# Side-chain replacements in a minibinder against a Caudoviricetes protein

The target is a Caudoviricetes protein containing a putative bacterial transcriptional activator domain, PF03704.

Target sequence: MSKVKVTWKAYGNKPQIGRFISSVEFETAPITVTLLTQEAHNKALCEGIYEGTNLRAGGYWDIIQPLLSETRTHTAISVGDEIEIDGQVYICADFGFEKIEDVEIKKFGDAVFSVEKVGA

Starting binder: MTDDLIRARLDFFRSNGELGRLFAEFFEQALDSLPPDADLDDPELVERLASVTARRLVRAGVDRDAVREFYRRDKAFAQPYLERRAA

Predicted structure:
Amino acid sequence: MSKVKVTWKAYGNKPQIGRFISSVEFETAPITVTLLTQEAHNKALCEGIYEGTNLRAGGYWDIIQPLLSETRTHTAISVGDEIEIDGQVYICADFGFEKIEDVEIKKFGDAVFSVEKVGA
Amino acid sequence: MTDDLIRARLDFFRSNGELGRLFAEFFEQALDSLPPDADLDDPELVERLASVTARRLVRAGVDRDAVREFYRRDKAFAQPYLERRAA
Repeated sequence: MSKVKVTWKAYGNKPQIGRFISSVEFETAPITVTLLTQEAHNKALCEGIYEGTNLRAGGYWDIIQPLLSETRTHTAISVGDEIEIDGQVYICADFGFEKIEDVEIKKFGDAVFSVEKVGA
Repeated sequence: MTDDLIRARLDFFRSNGELGRLFAEFFEQALDSLPPDADLDDPELVERLASVTARRLVRAGVDRDAVREFYRRDKAFAQPYLERRAA
């Protein structure tokens, strides 16, 4: 079992339009694919969660939907949102998730403008 | 108009070589995974479909820079449809 925390924060705290900083927590089974490093496994888990919140479908969505506050209308994980797995924080970048210590985050106001992997 | 955009995007994808055919295939797979009550007239849903498609291609081993460039071209292709809807 992996302990997961999803945090929407990419758009900052704008509750009037349903975009505010909030989190949900749950546990889930590890992905059963062999030969993955722990980091690759966790990034694949993050992508599954990304897809569930974006498409509002699938097993992760079924877990997440009942955990949402009643006022959370924006559910899609976006660039700058975070997923913590067993204590390691990953941040959503353009086409993948990266460990938060491996990126540079640029903001405009309290919203995330870009997430770039450093030293790539 | 969102249905028109989905059809136009698939036609655009299919006309753009092997990468475009992969985009079309993955986009249709994402579309098929939507719940039956999904609002296909929602332009944000269509953008989320394109985002999932691009990320699935990168995860499948397609070159990240090629996917990024194609995704950028797709957004540029879609822009007139979104502007016409907004007017």

All structures and effects on binding here are computed predictions, best read as reasonable guesses rather than measurements.

## Ser33→Leu/Arg72→Glu

Does Ser33→Leu/Arg72→Glu in the binder do anything to binding at all? Yes, it is predicted to strengthen it.

Ser33, in binder helix 2, only grazes target Leu55 and Ala57, whereas leucine packs against Leu55, plausibly burying more nonpolar surface. Position 72, in helix 4, has no lasting target contact before or after, and binder Arg56 stops packing against target Glu51. The leucine is the likelier source of the gain, though neither replacement is tested alone. Both are carried into the baseline, the best design so far.

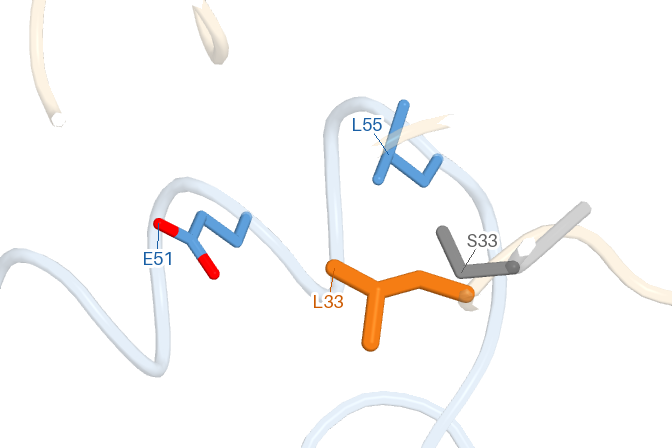
Ser33→Leu beside target Glu51 and Leu55, with the old side chain gray, the new one orange and target residues blue. Throughout, dashed lines are the polar contacts of just the one model drawn; the text goes by what most predictions agree on, which may be fewer bonds.

## Leu33→Tyr/Arg55→Ile

In what direction, if any, would Leu33→Tyr/Arg55→Ile move binding? Sharply downward, by prediction, so the baseline stands.

Binder Arg55, in helix 3, forms a salt bridge with target Glu47, lies against Tyr50, Phe95 and Gly96, and hydrogen-bonds to the Ala93 backbone. Isoleucine can supply neither polar interaction, and tyrosine may fit target Leu55 less well than leucine does. The candidate cannot be placed reliably on the target, so these reasons are inferences.

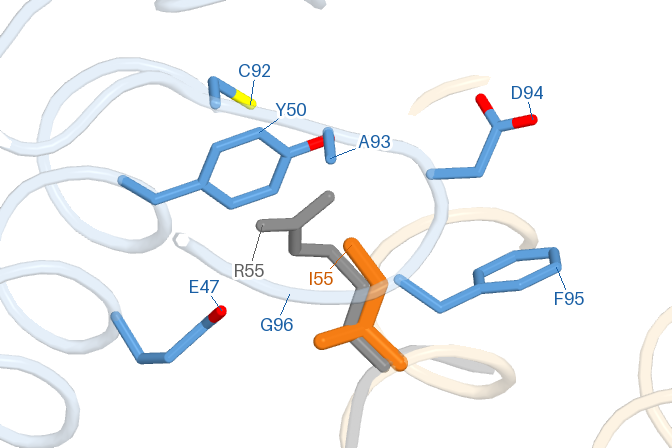
Arg55→Ile overlaid on the baseline pose, with target Glu47, Tyr50, Ala93 and Phe95.

## Ala30→Val/Pro35→Arg

Does Ala30→Val/Pro35→Arg damage the interface? No, binding is expected to benefit, and this candidate becomes the baseline.

In helix 2, Ala30 hardly reaches target Leu55, while the larger valine settles against it alongside binder Leu33 and Leu34. In the following loop, arginine rests on target Ala57 as proline did. Fuller nonpolar cover of Leu55 is a reasonable explanation, but either replacement could contribute.

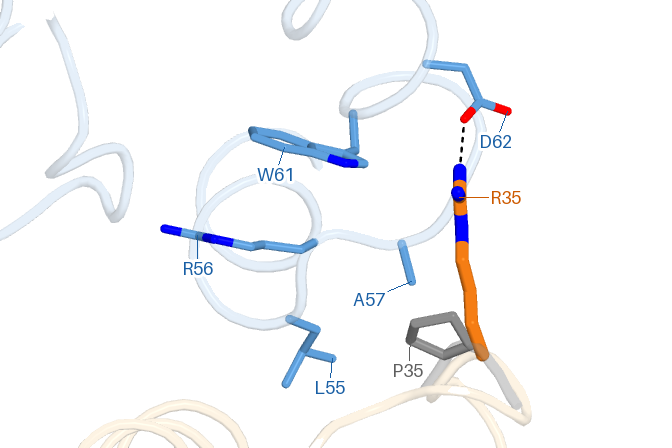
Pro35→Arg near target Leu55, Arg56, Ala57, Trp61 and Asp62.

## Glu25→Gly/Leu34→Ile

Does Glu25→Gly/Leu34→Ile have any effect on binding? Yes, it weakens predicted binding and is not kept.

Leu34, in the binder loop, lies against target Leu55. Isoleucine is just as large but branches closer to the backbone, and it loses that contact. Binder Arg64 also comes away from target Phe95. Position 25 has no regular contact either way, although glycine could destabilize helix 2.

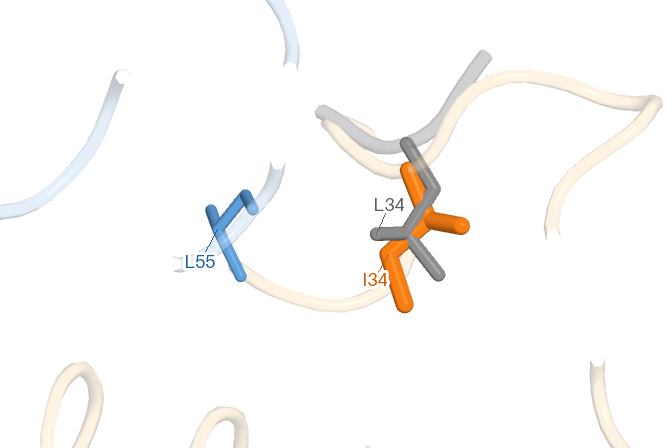
Leu34→Ile with target Leu55.

## Val52→Asn/Arg55→Leu

Which way, if any, would Val52→Asn/Arg55→Leu shift binding? Far downward in the prediction, leaving the baseline unchanged.

Val52, in helix 3, nestles against target Tyr50, Glu51 and Leu55. Asparagine would bring an amide that needs hydrogen-bond partners into this partly buried spot. Leucine at binder position 55 offers hydrocarbon but no charge for target Glu47. No dependable bound arrangement emerges to show which loss matters more.

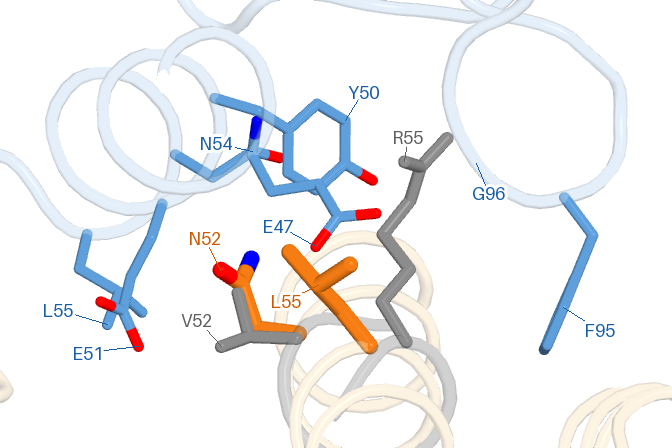
Val52→Asn/Arg55→Leu with target Glu47, Tyr50, Glu51, Leu55 and Phe95.

## Arg35→Tyr/Arg48→Phe

Would Arg35→Tyr/Arg48→Phe harm the interface? Yes, modelled binding suffers badly, and the candidate is dropped.

In the baseline, Arg35 rests on target Ala57. Arg48, in helix 3, contacts target Asn54 and Ala76 and donates a hydrogen bond to the Asn54 backbone, which phenylalanine cannot do. The candidate's placement is too uncertain to tell whether that bond or the fit of either ring is responsible.

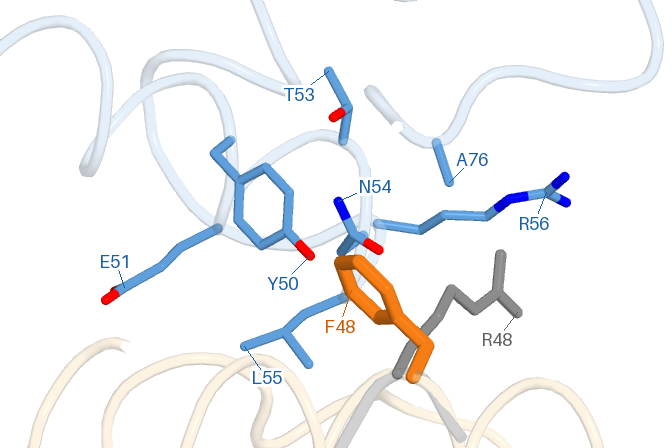
Arg48→Phe overlaid on the baseline pose, with target Asn54, Arg56 and Ala76.

## Arg55→Lys/Arg56→Asn

Does Arg55→Lys/Arg56→Asn change binding at all? Yes, it is predicted to weaken it greatly, so both arginines stay.

These helix 3 neighbours pair with target Glu47 and Glu51, respectively. Lysine keeps the positive charge but lacks arginine's flat guanidinium group, which can bridge Glu47 while hydrogen-bonding to target Tyr50 and the Ala93 backbone. Asparagine removes the charge facing Glu51. With two replacements and no trustworthy complex, whether lysine alone would serve remains open.

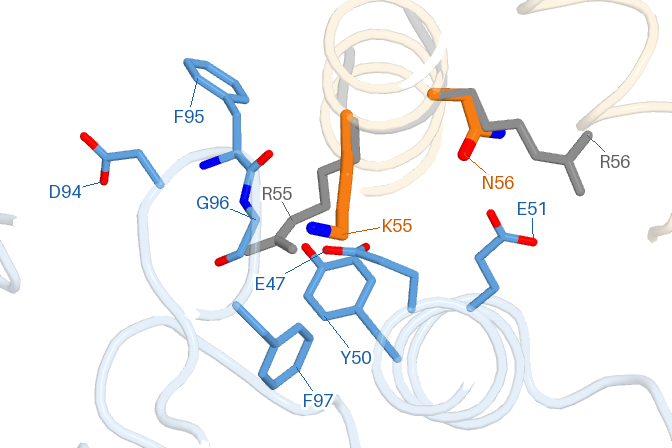
Arg55→Lys/Arg56→Asn overlaid on the baseline pose, with target Glu47, Tyr50, Glu51 and Phe95.

## Arg35→Pro/Ser51→His

In what direction, if any, does Arg35→Pro/Ser51→His take binding? Downward, as computed, and the baseline holds.

Restoring the original proline leaves the loop position only brushing target Leu55, Arg56 and Ala57. In helix 3, histidine gives up serine's hydrogen bond to target Tyr50. Binder Val52 also loses Tyr50, and Tyr71 loses target Phe95. Histidine may be too bulky here, though the proline could share the blame.

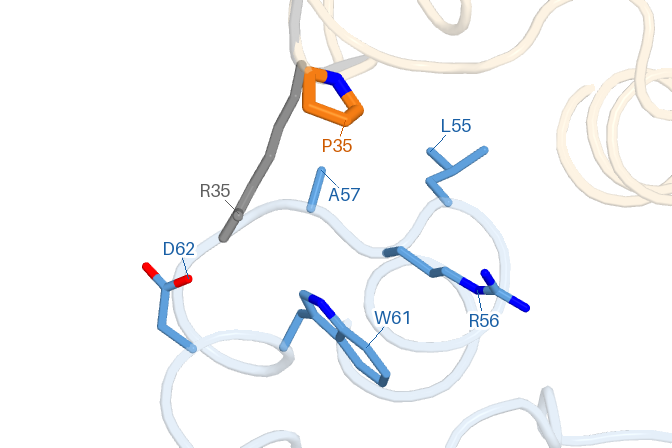
Arg35→Pro near target Leu55, Arg56 and Ala57.

## Arg55→Ser/Arg68→Gln

Can you tell whether Arg55→Ser/Arg68→Gln damages the interface? Yes, binding is expected to suffer severely, and neither replacement is kept.

Serine is short and merely skims target Glu47, Tyr50 and Phe95. In helix 4, glutamine preserves the packing of Arg68 against target Phe95 but loses its salt bridge to Asp94. Binder Ser51 and Val52 lose their hold on Tyr50, as Tyr71 does on Phe95. Removing the two salt bridges seems to loosen the surrounding contacts too.

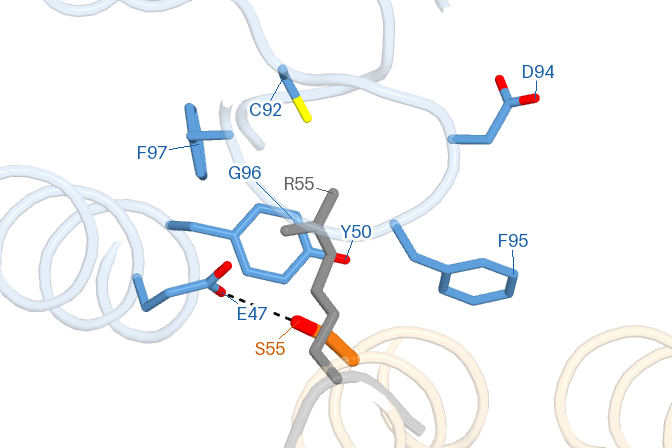
Arg55→Ser with target Glu47, Tyr50, Asp94 and Phe95.

## Arg35→Trp/Arg68→Gln

Does Arg35→Trp/Arg68→Gln make any difference to binding? Yes, predicted binding is much weaker, so the baseline remains.

Despite its size, tryptophan finds no stable contact to replace the loop's hold on target Ala57. Gln68 again touches target Phe95 without a salt bridge to Asp94. Binder Arg55 is intact this time, which suggests that at least one of these other arginines matters in its own right.

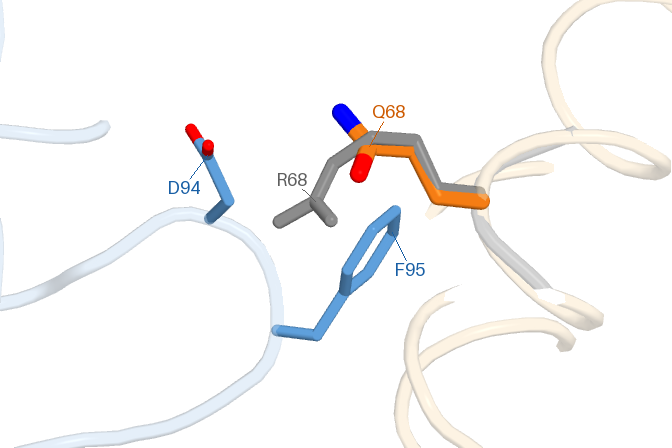
Arg68→Gln with target Asp94 and Phe95.

## Leu34→Arg/Leu49→Lys

Where, if anywhere, would Leu34→Arg/Leu49→Lys move binding? Steeply downward in the model, and the candidate is set aside.

Arg34 loses leucine's contact with target Leu55, and binder Val30 and Leu33 leave it as well. Lys49, in helix 3, now packs against Leu55, which Leu49 only grazed, and binder Leu45 joins it. At target Phe95, binder Val67 gains contact while Ala54 loses it. Putting charges in place of two leucines probably rearranges the nonpolar cluster, and the new contacts do not compensate.

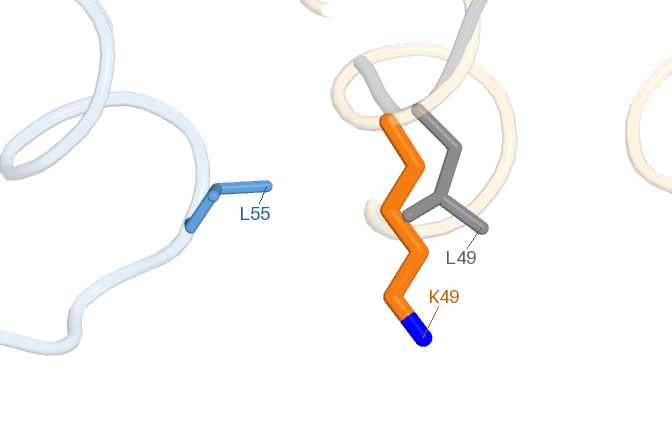
Leu49→Lys with target Leu55.

## Arg48→Leu/Ala54→Ser

Is the interface harmed by Arg48→Leu/Ala54→Ser? Yes, computed binding falls a long way, and the baseline is retained.

Leu48 still meets target Asn54 but loses the backbone hydrogen bond and the Ala76 contact. Removing a positive charge near target Arg56 evidently does not rescue the pair. Ser54, also in helix 3, stays against target Phe95, where burying a hydroxyl may cost more than burying alanine's methyl group.

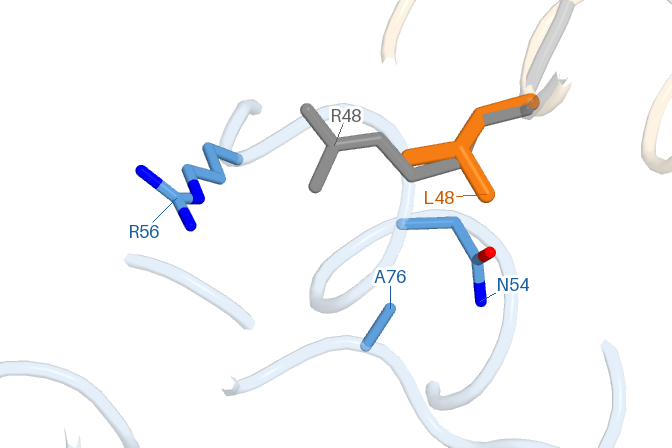
Arg48→Leu with target Asn54, Arg56 and Ala76.

## Arg35→Tyr/Arg56→Tyr

Does Arg35→Tyr/Arg56→Tyr affect binding at all? Yes, it greatly weakens modelled binding and is discarded.

Tyrosine cannot reproduce the salt bridge from binder Arg56 to target Glu51. Position 35, beside target Ala57 in the baseline, has now carried a large aromatic ring in three poor candidates. Such rings may not suit the loop, but each came with another replacement, and this candidate yields no reliable structure to inspect.

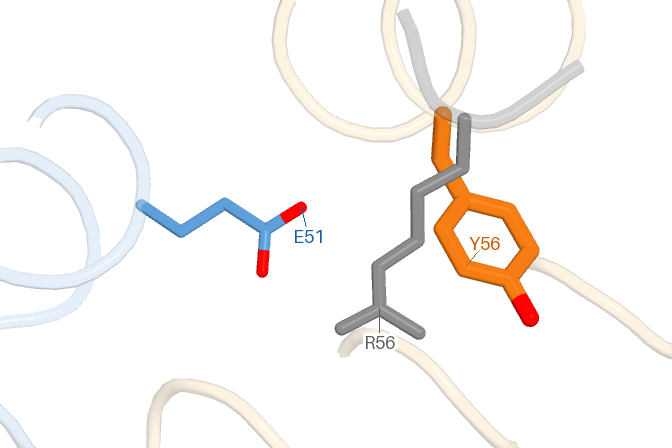
Arg56→Tyr overlaid on the baseline pose, with target Glu51.

## Arg48→Tyr/Arg64→Met

In what direction, if any, would Arg48→Tyr/Arg64→Met push binding? Neither way: predicted binding stays about level, and the baseline is kept.

Tyr48 retains packing with target Asn54 and Ala76, shedding both the backbone hydrogen bond and the like charge near target Arg56. Those effects may offset each other. In helix 4, methionine lies against target Phe95 as arginine did. Tolerance of tyrosine at 48 also suggests that position 35 contributed to the drop with Arg35→Tyr/Arg48→Phe.

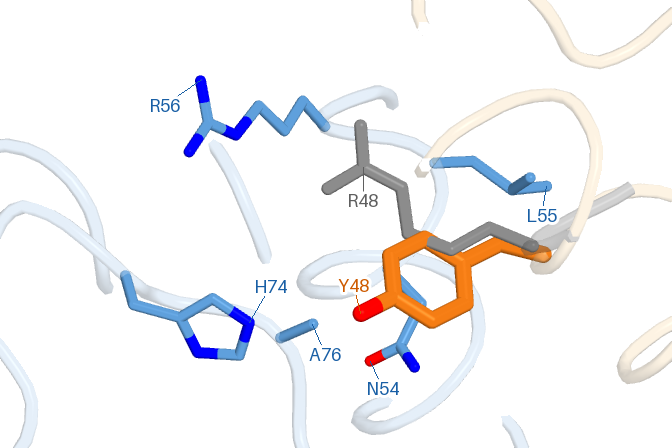
Arg48→Tyr with target Asn54, Arg56, His74 and Ala76.

## Leu34→Glu/Arg56→Phe

Would Leu34→Glu/Arg56→Phe damage the interface? Yes, binding is predicted to suffer heavily, so neither is carried forward.

Glutamate puts a charge where leucine covered target Leu55, while phenylalanine removes the charge that paired with target Glu51. Both look chemically mismatched, although that reading rests on baseline contacts because the candidate has no convincing placement.

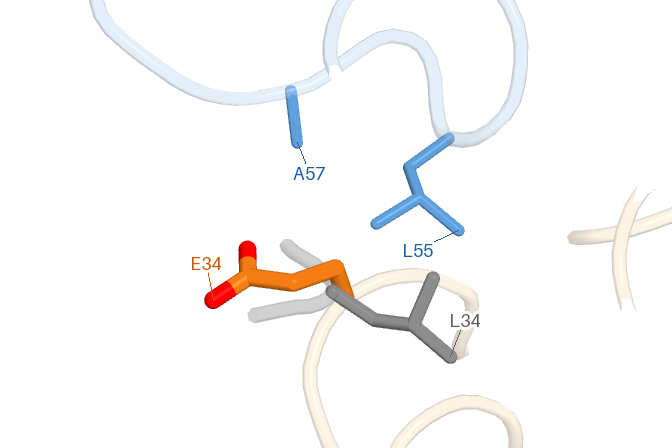
Leu34→Glu with target Leu55 and Ala57.

## Leu34→Pro/Tyr71→Arg

Does Leu34→Pro/Tyr71→Arg do anything to binding? Yes, computed binding becomes far weaker, and the baseline stands.

Pro34 leaves target Leu55 and only brushes Ala57. In helix 4, Arg71 fails to maintain tyrosine's contact with target Phe95. Binder Arg35 picks up Leu55 and Val67 picks up Phe95, but Leu33 loses Leu55, and Ser51 and Val52 lose target Tyr50. Both nonpolar patches appear to be disturbed.

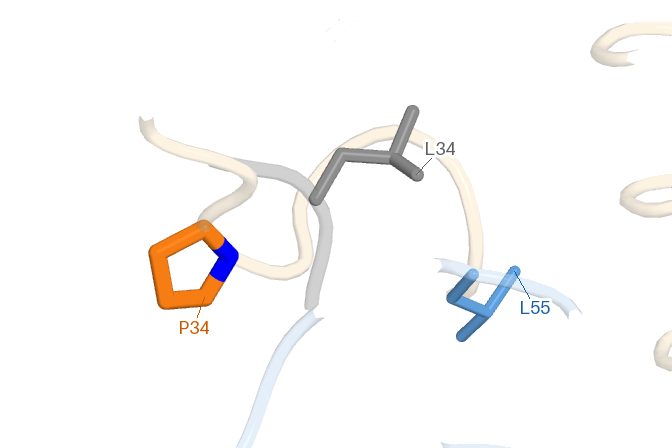
Leu34→Pro with target Leu55.

## What the target wants from a binder

The best design carries Ala30→Val/Ser33→Leu/Pro35→Arg/Arg72→Glu and is predicted to bind far better than the starting binder.

Final binder: MTDDLIRARLDFFRSNGELGRLFAEFFEQVLDLLRPDADLDDPELVERLASVTARRLVRAGVDRDAVREFYERDKAFAQPYLERRAA

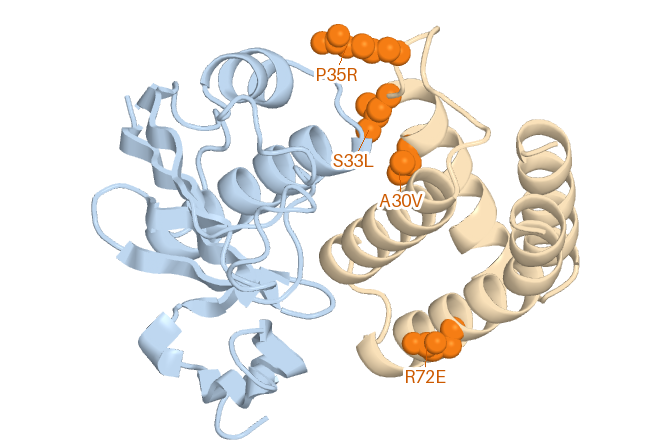
The final complex, with the target pale blue, the binder pale orange and side chains that differ from the start as orange spheres.

The predictions favor aliphatic cover for target Leu55, supplied by binder Val30, Leu33, Leu34 and Val52. Target Phe95 anchors a second patch, met by binder Ala54, Val58, Tyr71 and the long side chains at 55, 64 and 68.

Around these patches, they favor arginines facing the target's acids: binder Arg55 at Glu47, Arg56 at Glu51, Arg59 at both and Arg68 at Asp94. Arg55 combines charge, packing and hydrogen bonds, and every candidate lacking it fares far worse. Small, polar Ser51 suits target Tyr50, and Arg35 suits the loop beside target Ala57. Binder positions 48 and 64 accept tyrosine and methionine together, with their packing preserved.

Since replacements come in pairs, lessons about single positions remain inferences. Still, the predictions argue against replacing Leu34, putting large aromatics at 35, adding bulk at 51, making 52 or 54 polar, or giving up the salt bridges.